The target is a thioesterase domain-containing protein from Planctomycetota, and the chain used here may represent just one domain of it.

Target sequence: MAFRRDPKTPAMTTDLPQHVFRLRVRYDECDPMGLVHHSNYLRYFEIGRTEFLRSSGGRYREVEEAGLYVVVVHIDCRYRASARYDDEIDIVTRIAKITAAKIIHEYEIRRGDEVLVQATVTLAVIDKTGRLQRVPEALLT

The binder is a 74-residue minibinder with this starting sequence: GPEDMYIVEVRVVVVDNKDLSKKQSLVFIFAVDKNIPGAVKKRIAKFFKLALAEGMKIAKKYPDPTITIDPIIS

In silico complex, binder last:
């Protein structure tokens, strides 16, 4: 039986659009052992994509004011090592693909040159009733 | 009413990249009220966060885990 999910191919050497946001891991983001609670990696990804859009002059709030909501519909996340309290981490966000219906981001969480987490996240846009919508121009850079 | 509910199934698969014969999968089933669209976004986000947390509990058993979370639509 074939593997259900293909392993992620190493990142290409091409210059894909990307953004780096640096933050320091805070105490309340960690378990008692000083390791980042697993759910905070989704929050780090959200921070990364929010700041990436902001750096291009866009705002997710404006999309929401238009009645459109960006939601995660697929995650593929490889955990190599944990971030720790007081680490400085880089949240690297790359736009891997944008179609009429979906936005695909690649994320890395780095501590210096060490890659801690790698992820591919697919985002979709829904309206107030939960119906899928086209990706609005505000999200097309 | 229950006819206003959208059923979302989310599959979580955890595999060990160092031994591809090791994997586990879970399916989570959630009801979402179609008539509360602000709640739809929040509820979907909550389901993926829960699914990730459960996937990570499994992943701690593996030296090189990948967690895949995928909705089962239809």
């Amino acid at each position: 039986m074939a593997f259900r999910r293909d392993p992620k191919t190493p990142a290409m050497t091409t210059d894909l659009p990307q953004h780096v946001f640096r933050l320091r891991v805070r105490y309340d983001e960690c378990d008692p052992m000083g390791l980042v609670h697993h759910s905070n990696y989704l929050r780090y990804f959200e921070i990364g994509r929010t700041e990436f859009l902001r750096s291009s002059g866009g705002r997710y709030r404006e999309v929401e004011e238009a009645g459109l909501y960006v939601v995660v519909v697929h995650i593929d996340c490889r955990y190599r090592a944990s971030a720790r309290y007081d680490d400085e981490i880089d949240i690297v966000t790359r736009i891997a693909k944008i179609t009429a219906a979906k936005i695909i981001h690649e994320y890395e969480i780095r501590r210096g040159d060490e890659v801690l987490v790698q992820a591919t996240v697919t985002l979709a846009v829904i309206d107030k009733t939960g119906r899928l919508q086209r990706v609005p121009e505000a999200l097309l850079t | 009413g229950p006819e206003d509910m959208y059923i979302v199934e989310v599959r979580v698969v955890v595999v060990d990249n160092k031994d591809l014969s090791k994997k586990q999968s879970l399916v989570f089933i959630f009801a979402v009220d179609k008539n509360i669209p602000g709640a739809v976004k929040k509820r979907i986000a909550k389901f993926f966060k829960l699914a990730l947390a459960e996937g990570m509990k499994i992943a701690k058993k593996y030296p090189d885990p990948t967690i895949t979370i995928d909705p089962i639509i239809s």

The site on the target comprises a helical stretch from H38 to F45, a long strand from Y69 to Y79, the strand residues V117 and I126, and a loop from K128 to R131. Every structure and outcome described here comes from computational prediction, with no experimental measurement behind it. The starting design cannot be placed on the target with confidence. Each variant is made from the working design, the best so far, and is compared with it.

The first variant, K60E in the binder's helix, ranks better. A defined complex now emerges, in which E60 forms hydrogen bonds with the target's H38 and Y79 and rests against the tyrosine. A carboxylate is a good acceptor for such side chains, although the gain could also come from removing the lysine. With no reliable earlier structure, the two effects cannot be separated here. K60E becomes the working design.

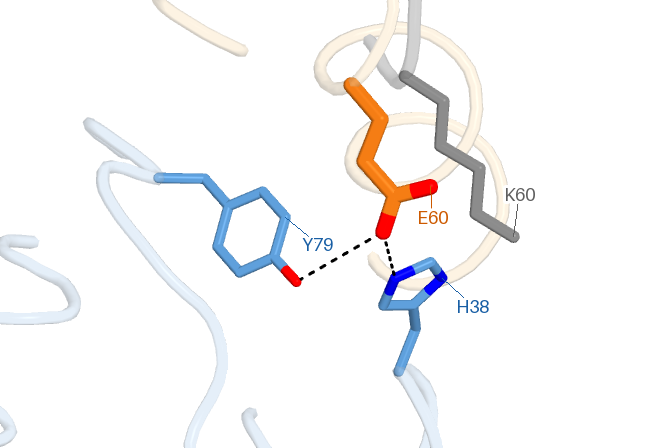
K60E beside the target's H38 and Y79, with the old side chain in gray, the new one in orange and target residues in blue. Each close-up shows one of several predicted models, with close polar atoms joined by dashes; a bond that most other predictions lack is treated as absent in the text.

A53N, also in the helix, is predicted to bind far more weakly. The alanine sits against the target's H38 and S39, with its backbone hydrogen-bonded to H38, whereas the asparagine variant has no dependable binding mode. The helix probably approaches too closely here to admit a larger, polar group.

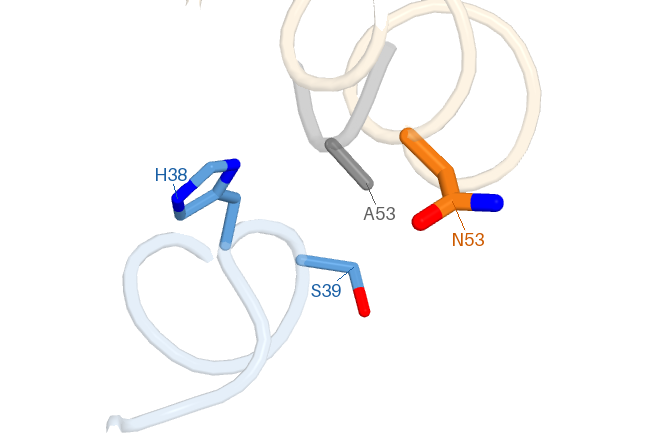
A53N with the target's H38 and S39.

One turn along the helix, M56K ranks much worse. The methionine nestles among the target's H38, Y41 and Y79, where a flexible, nonpolar chain can mold itself to the rings. Lysine has a similar reach but ends in a charge that is costly to take out of water, which may be why the complex is no longer confidently predicted.

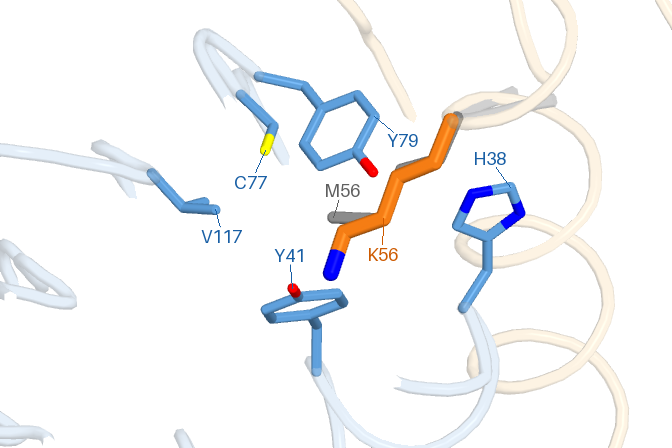
M56K laid onto the earlier design's pose, among the target's H38, Y41, C77, Y79 and V117.

Predicted binding also falls steeply with F48R. From the helix, the phenylalanine covers V72, V73 and I75 of the target's strand; with arginine, the binder's placement becomes uncertain. These aliphatic side chains suit an aromatic ring and offer little to compensate for burying a guanidinium group.

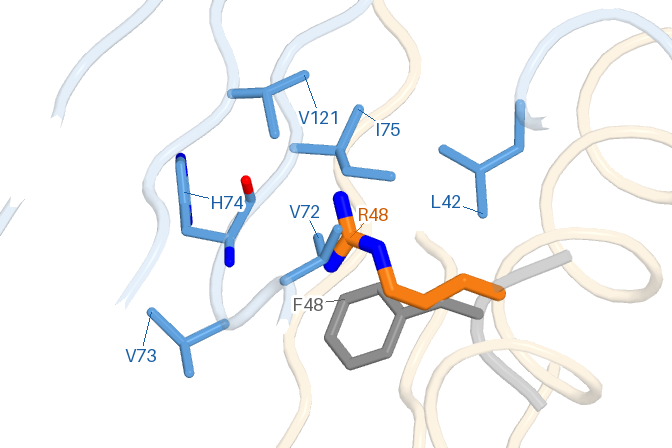
F48R laid onto the earlier design's pose, near the target's L42, V72, V73, H74 and I75.

I67T, in the binder's third strand, ranks far worse. I67 pairs backbone to backbone with the target's C77, and the variant yields no reliable complex. Threonine retains both the backbone groups and the branched shape that favors a strand, so the old contact does not explain the loss. The isoleucine's nonpolar bulk may help hold the strand in position.

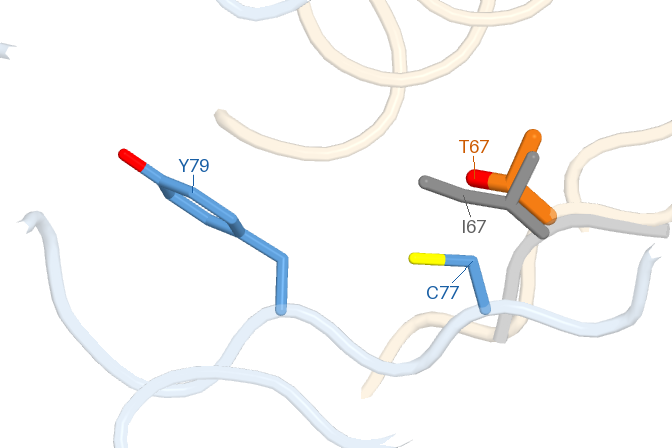
I67T with the target's C77 and Y79.

Two residues further on, I69K is expected to bind much more weakly. The binder's I69 engages the target's I75 through both backbone hydrogen bonding and side-chain packing, and the lysine variant has no settled position on the target. A charged group is probably a poor substitute where two strands meet through hydrophobic side chains.

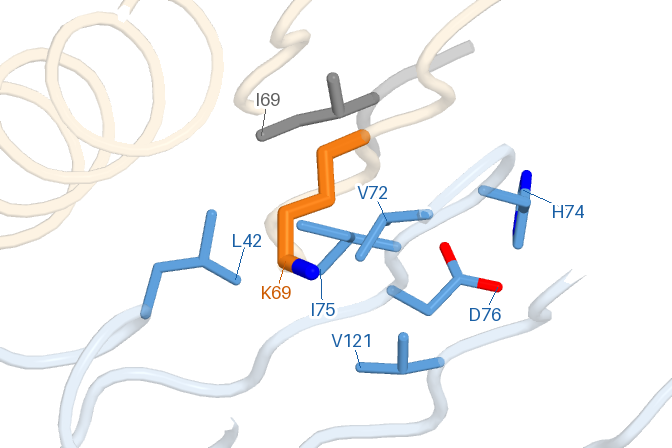
I69K laid onto the earlier design's pose, near the target's L42, V72, H74, I75 and D76.

P65V, at the start of the same strand, ranks worse. The proline only grazes the target's C77, R78 and Y79, yet replacing it leaves the docking in doubt. Such light contact hardly accounts for the result; the ring may instead fix the backbone as it passes from loop to strand.

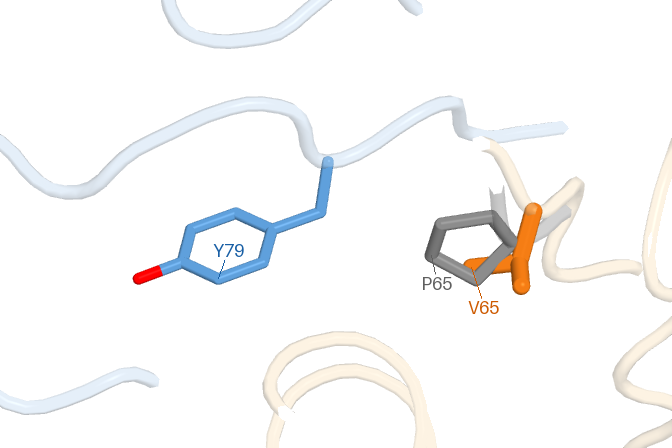
P65V beside the target's Y79.

Back in the helix, A53E is predicted to bind more weakly. The alanine's close fit against the target's H38 and S39 again gives way to an uncertain complex. The penalty is smaller than with asparagine, but both results suggest that this spot favors a small side chain over a larger, polar one.

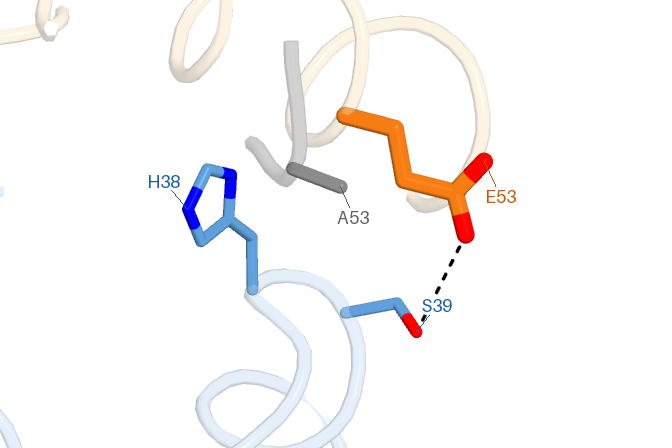
A53E with the target's H38 and S39.

P71L, further along the third strand, is predicted to bind far more tightly. The proline already lies against the target's V73. Leucine keeps that contact and adds backbone hydrogen bonding with V73, extending the pairing of the two strands, while the binder's P65 gains a hydrogen bond from its backbone to the target's R78. Proline lacks an amide hydrogen and fits poorly into a regular sheet, so its removal plausibly lets the strand lie better along the target. The working design is now K60E/P71L.

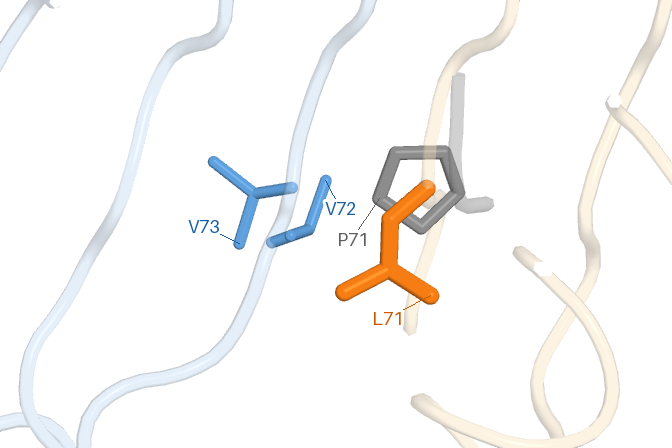
P71L with the target's V72 and V73.

P37E, in the loop before the binder's helix, ranks about the same. The proline only brushes the target's K128, whereas the glutamate lies against it and forms a salt bridge. An exposed ion pair often gains little over the hydration it replaces, which may explain why the added contact brings no benefit. The mutation is not kept.

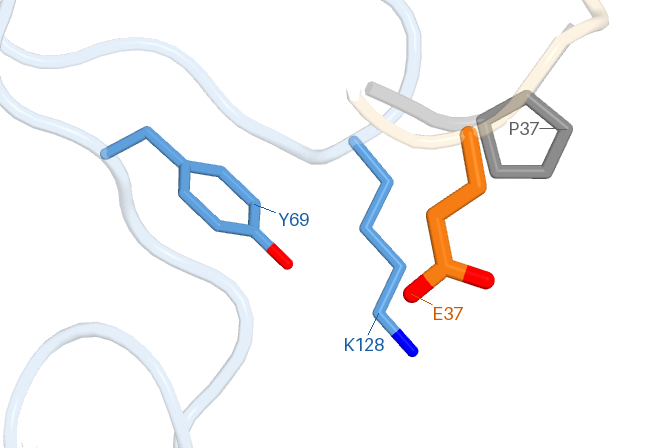
P37E with the target's Y69 and K128.

With I44K, in the helix, the design ranks much worse. The isoleucine makes only slight contact with the target's V71 and V72, but the lysine variant cannot be docked with confidence. The direct contacts are too thin to explain this. I44 may support the binder's own fold, or a charge may be unwelcome so near the valines.

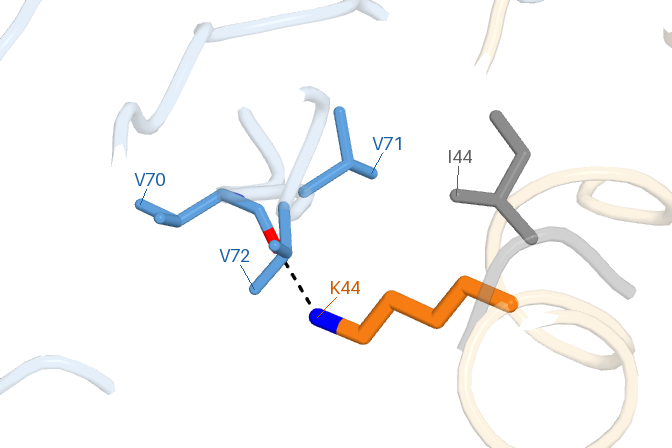
I44K near the target's V70, V71 and V72.

Its neighbor's mutation, A45D, is predicted to tighten binding. The alanine is at the fringe of the target's L42, and the aspartate only skims L42, V71 and V72, while the binder's P37 comes to rest against the target's K128. No new hydrogen bond or salt bridge explains the gain. One possibility is that the acid stabilizes the helix by interacting with the binder's nearby lysines. A45D is carried forward, making the working design A45D/K60E/P71L.

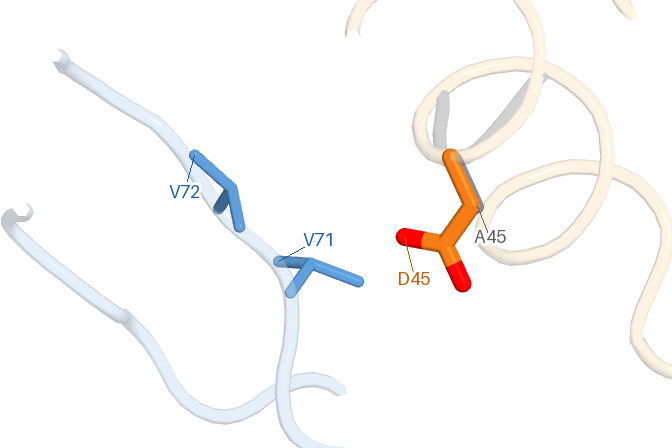
A45D near the target's V71 and V72.

I44Y ranks worse. Where isoleucine is only lightly engaged, tyrosine reaches the target's V71, I126 and G130 and forms a hydrogen bond to the G130 backbone. The binder's Y6, N17 and L52 also pick up contacts, with the target's T129, R78 and S39 respectively. However, the binder's G38 loses its backbone pairing with the target's K128, L52 leaves the target's C77, and A53 leaves the target's H38. The larger ring seems to shift the binder, giving up more than it gains. Neither replacement tried at this position matches isoleucine.

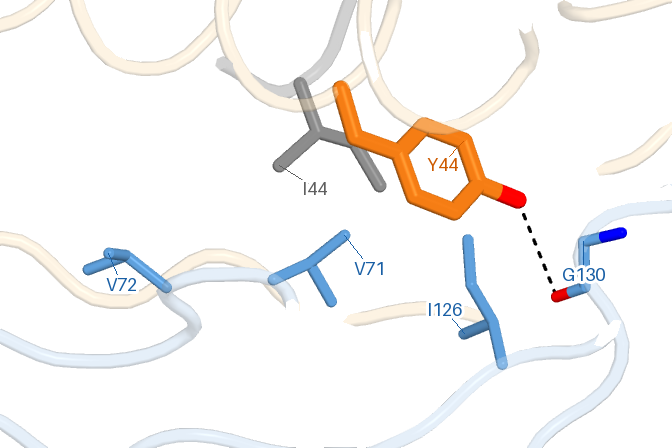
I44Y with the target's V71, V72, I126 and G130.

L71M leaves predicted binding essentially unchanged. Methionine still lies against the target's V73, although the backbone hydrogen bonding there disappears, as does the contact between the binder's P37 and the target's K128. That hydrogen bonding is therefore unlikely to be the whole reason for leucine's advantage over proline. What leucine and methionine share is a nonpolar side chain on a backbone free of proline's constraint. Leucine stays.

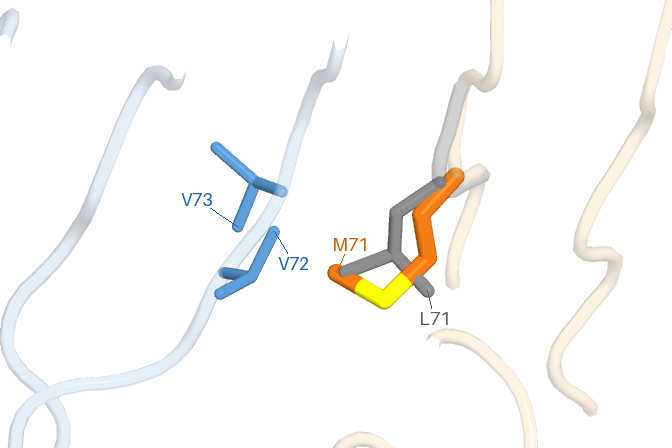
L71M with the target's V72 and V73.

E60Q likewise ranks level with the working design. The glutamate's hydrogen bonds to the target's H38 and Y79 dwindle to glancing contact with glutamine, and the binder's K57 no longer rests on H38. Neither the negative charge nor those bonds appear essential at this stage, which suggests that K60E helped at least partly by removing the lysine. Glutamate is retained.

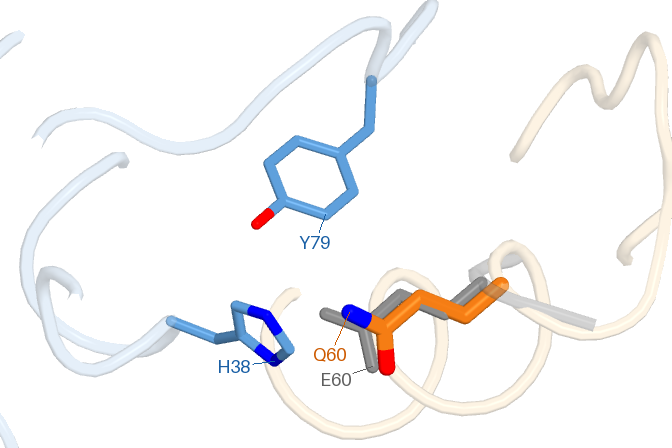
E60Q with the target's H38 and Y79.

The loop mutation P37W is expected to weaken binding. Proline contacts the target's K128, and tryptophan spreads over K128, T129 and G130. Meanwhile the binder's G38 loses its backbone hydrogen bonding with K128, its V40 parts from G130, and its F48 parts from the target's H74. Since glutamate was tolerated here, the likely problem is the bulk of the indole, which may push the two loops out of alignment.

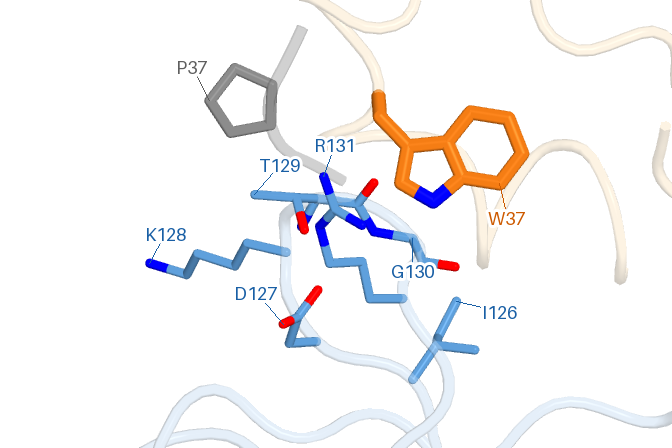
P37W, with the old binder laid onto the new pose, beside the target's I126 to R131.

L52E, in the middle of the helix, ranks worse. Leucine spans the target's L42 and C77, while glutamate keeps only L42. The binder's F48 also loses the target's V73 and H74, and its P37 loses the target's K128. New contacts from the binder's N17 to the target's R78, and from P65 to the target's Y79, including backbone pairing, do not compensate. A carboxylate in this nonpolar patch probably unsettles the neighboring packing.

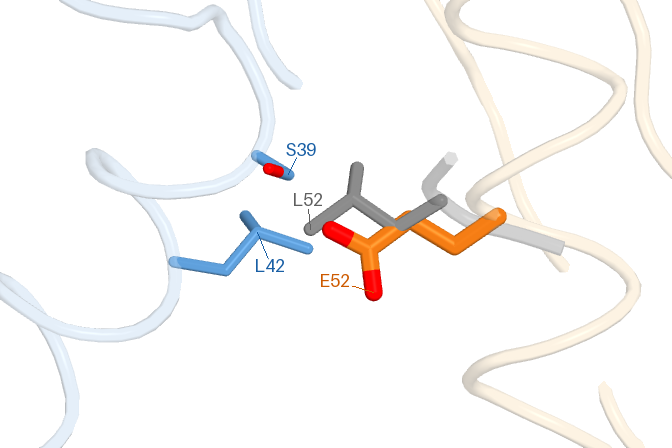
L52E, with the old binder laid onto the new pose, near the target's S39 and L42.

K57R, later in the helix, makes no appreciable difference to the ranking. Lysine lies against the target's H38, arginine is only marginally in touch with it, and the binder's E60 loses its hydrogen bond to the target's Y79. This position seems to accept either long, basic side chain, and lysine is kept.

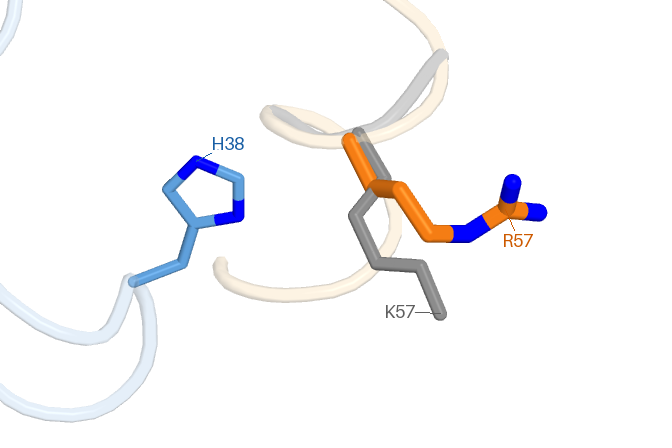
K57R beside the target's H38.

The best design overall is A45D/K60E/P71L, which ranks far better than the start and has a confidently predicted interface.

Final sequence: GPEDMYIVEVRVVVVDNKDLSKKQSLVFIFAVDKNIPGAVKKRIDKFFKLALAEGMKIAEKYPDPTITIDLIIS

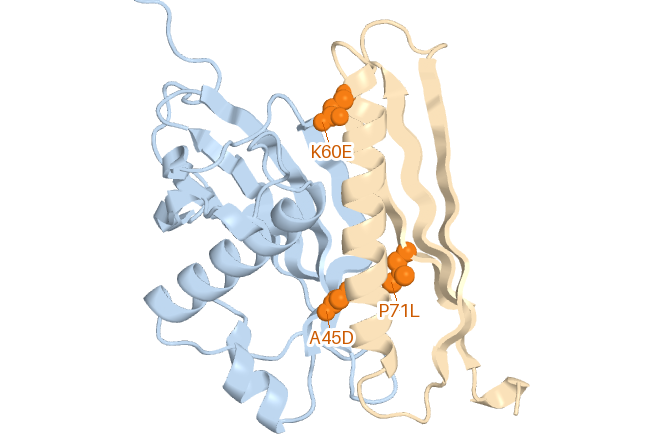
The final complex, with the target in pale blue, the binder in pale orange and the side chains of A45D/K60E/P71L as orange spheres.

For this target, the predictions favor a binder that pairs a strand with the target's strand and lays a helix alongside it. The binder's I67, I69 and L71 make backbone hydrogen bonds with the target's C77, I75 and V73 and add nonpolar packing against the same residues. Isoleucine is preferred to threonine at 67 and to lysine at 69, and either leucine or methionine serves at 71. Proline is disfavored at 71 but preferred to valine at 65, where the strand begins. Polar side chains accompany the pairing in the final model, with the binder's D64, T68 and D70 meeting the target's R78, D76 and H74, though none was varied.

On the helix, the predictions favor a hydrophobic face: F48 over the target's V72 to I75, L52 against the target's L42 and C77, and M56 among the target's H38, Y41 and Y79. The charged replacements tried at these positions all rank worse. The binder's position 53 does best with a small alanine, and 44 with isoleucine rather than lysine or tyrosine. Charge is better placed at the margins, where aspartate is favored at 45, lysine or arginine suits 57, and glutamate or glutamine is preferable to lysine at 60. At the target's loop, the binder's G38 pairs with the K128 backbone and its V40 lies against I126 and G130. Large aromatic side chains at the binder's 37 or 44 are best avoided, because their extra contacts come with the loss of that pairing and with weaker predicted binding.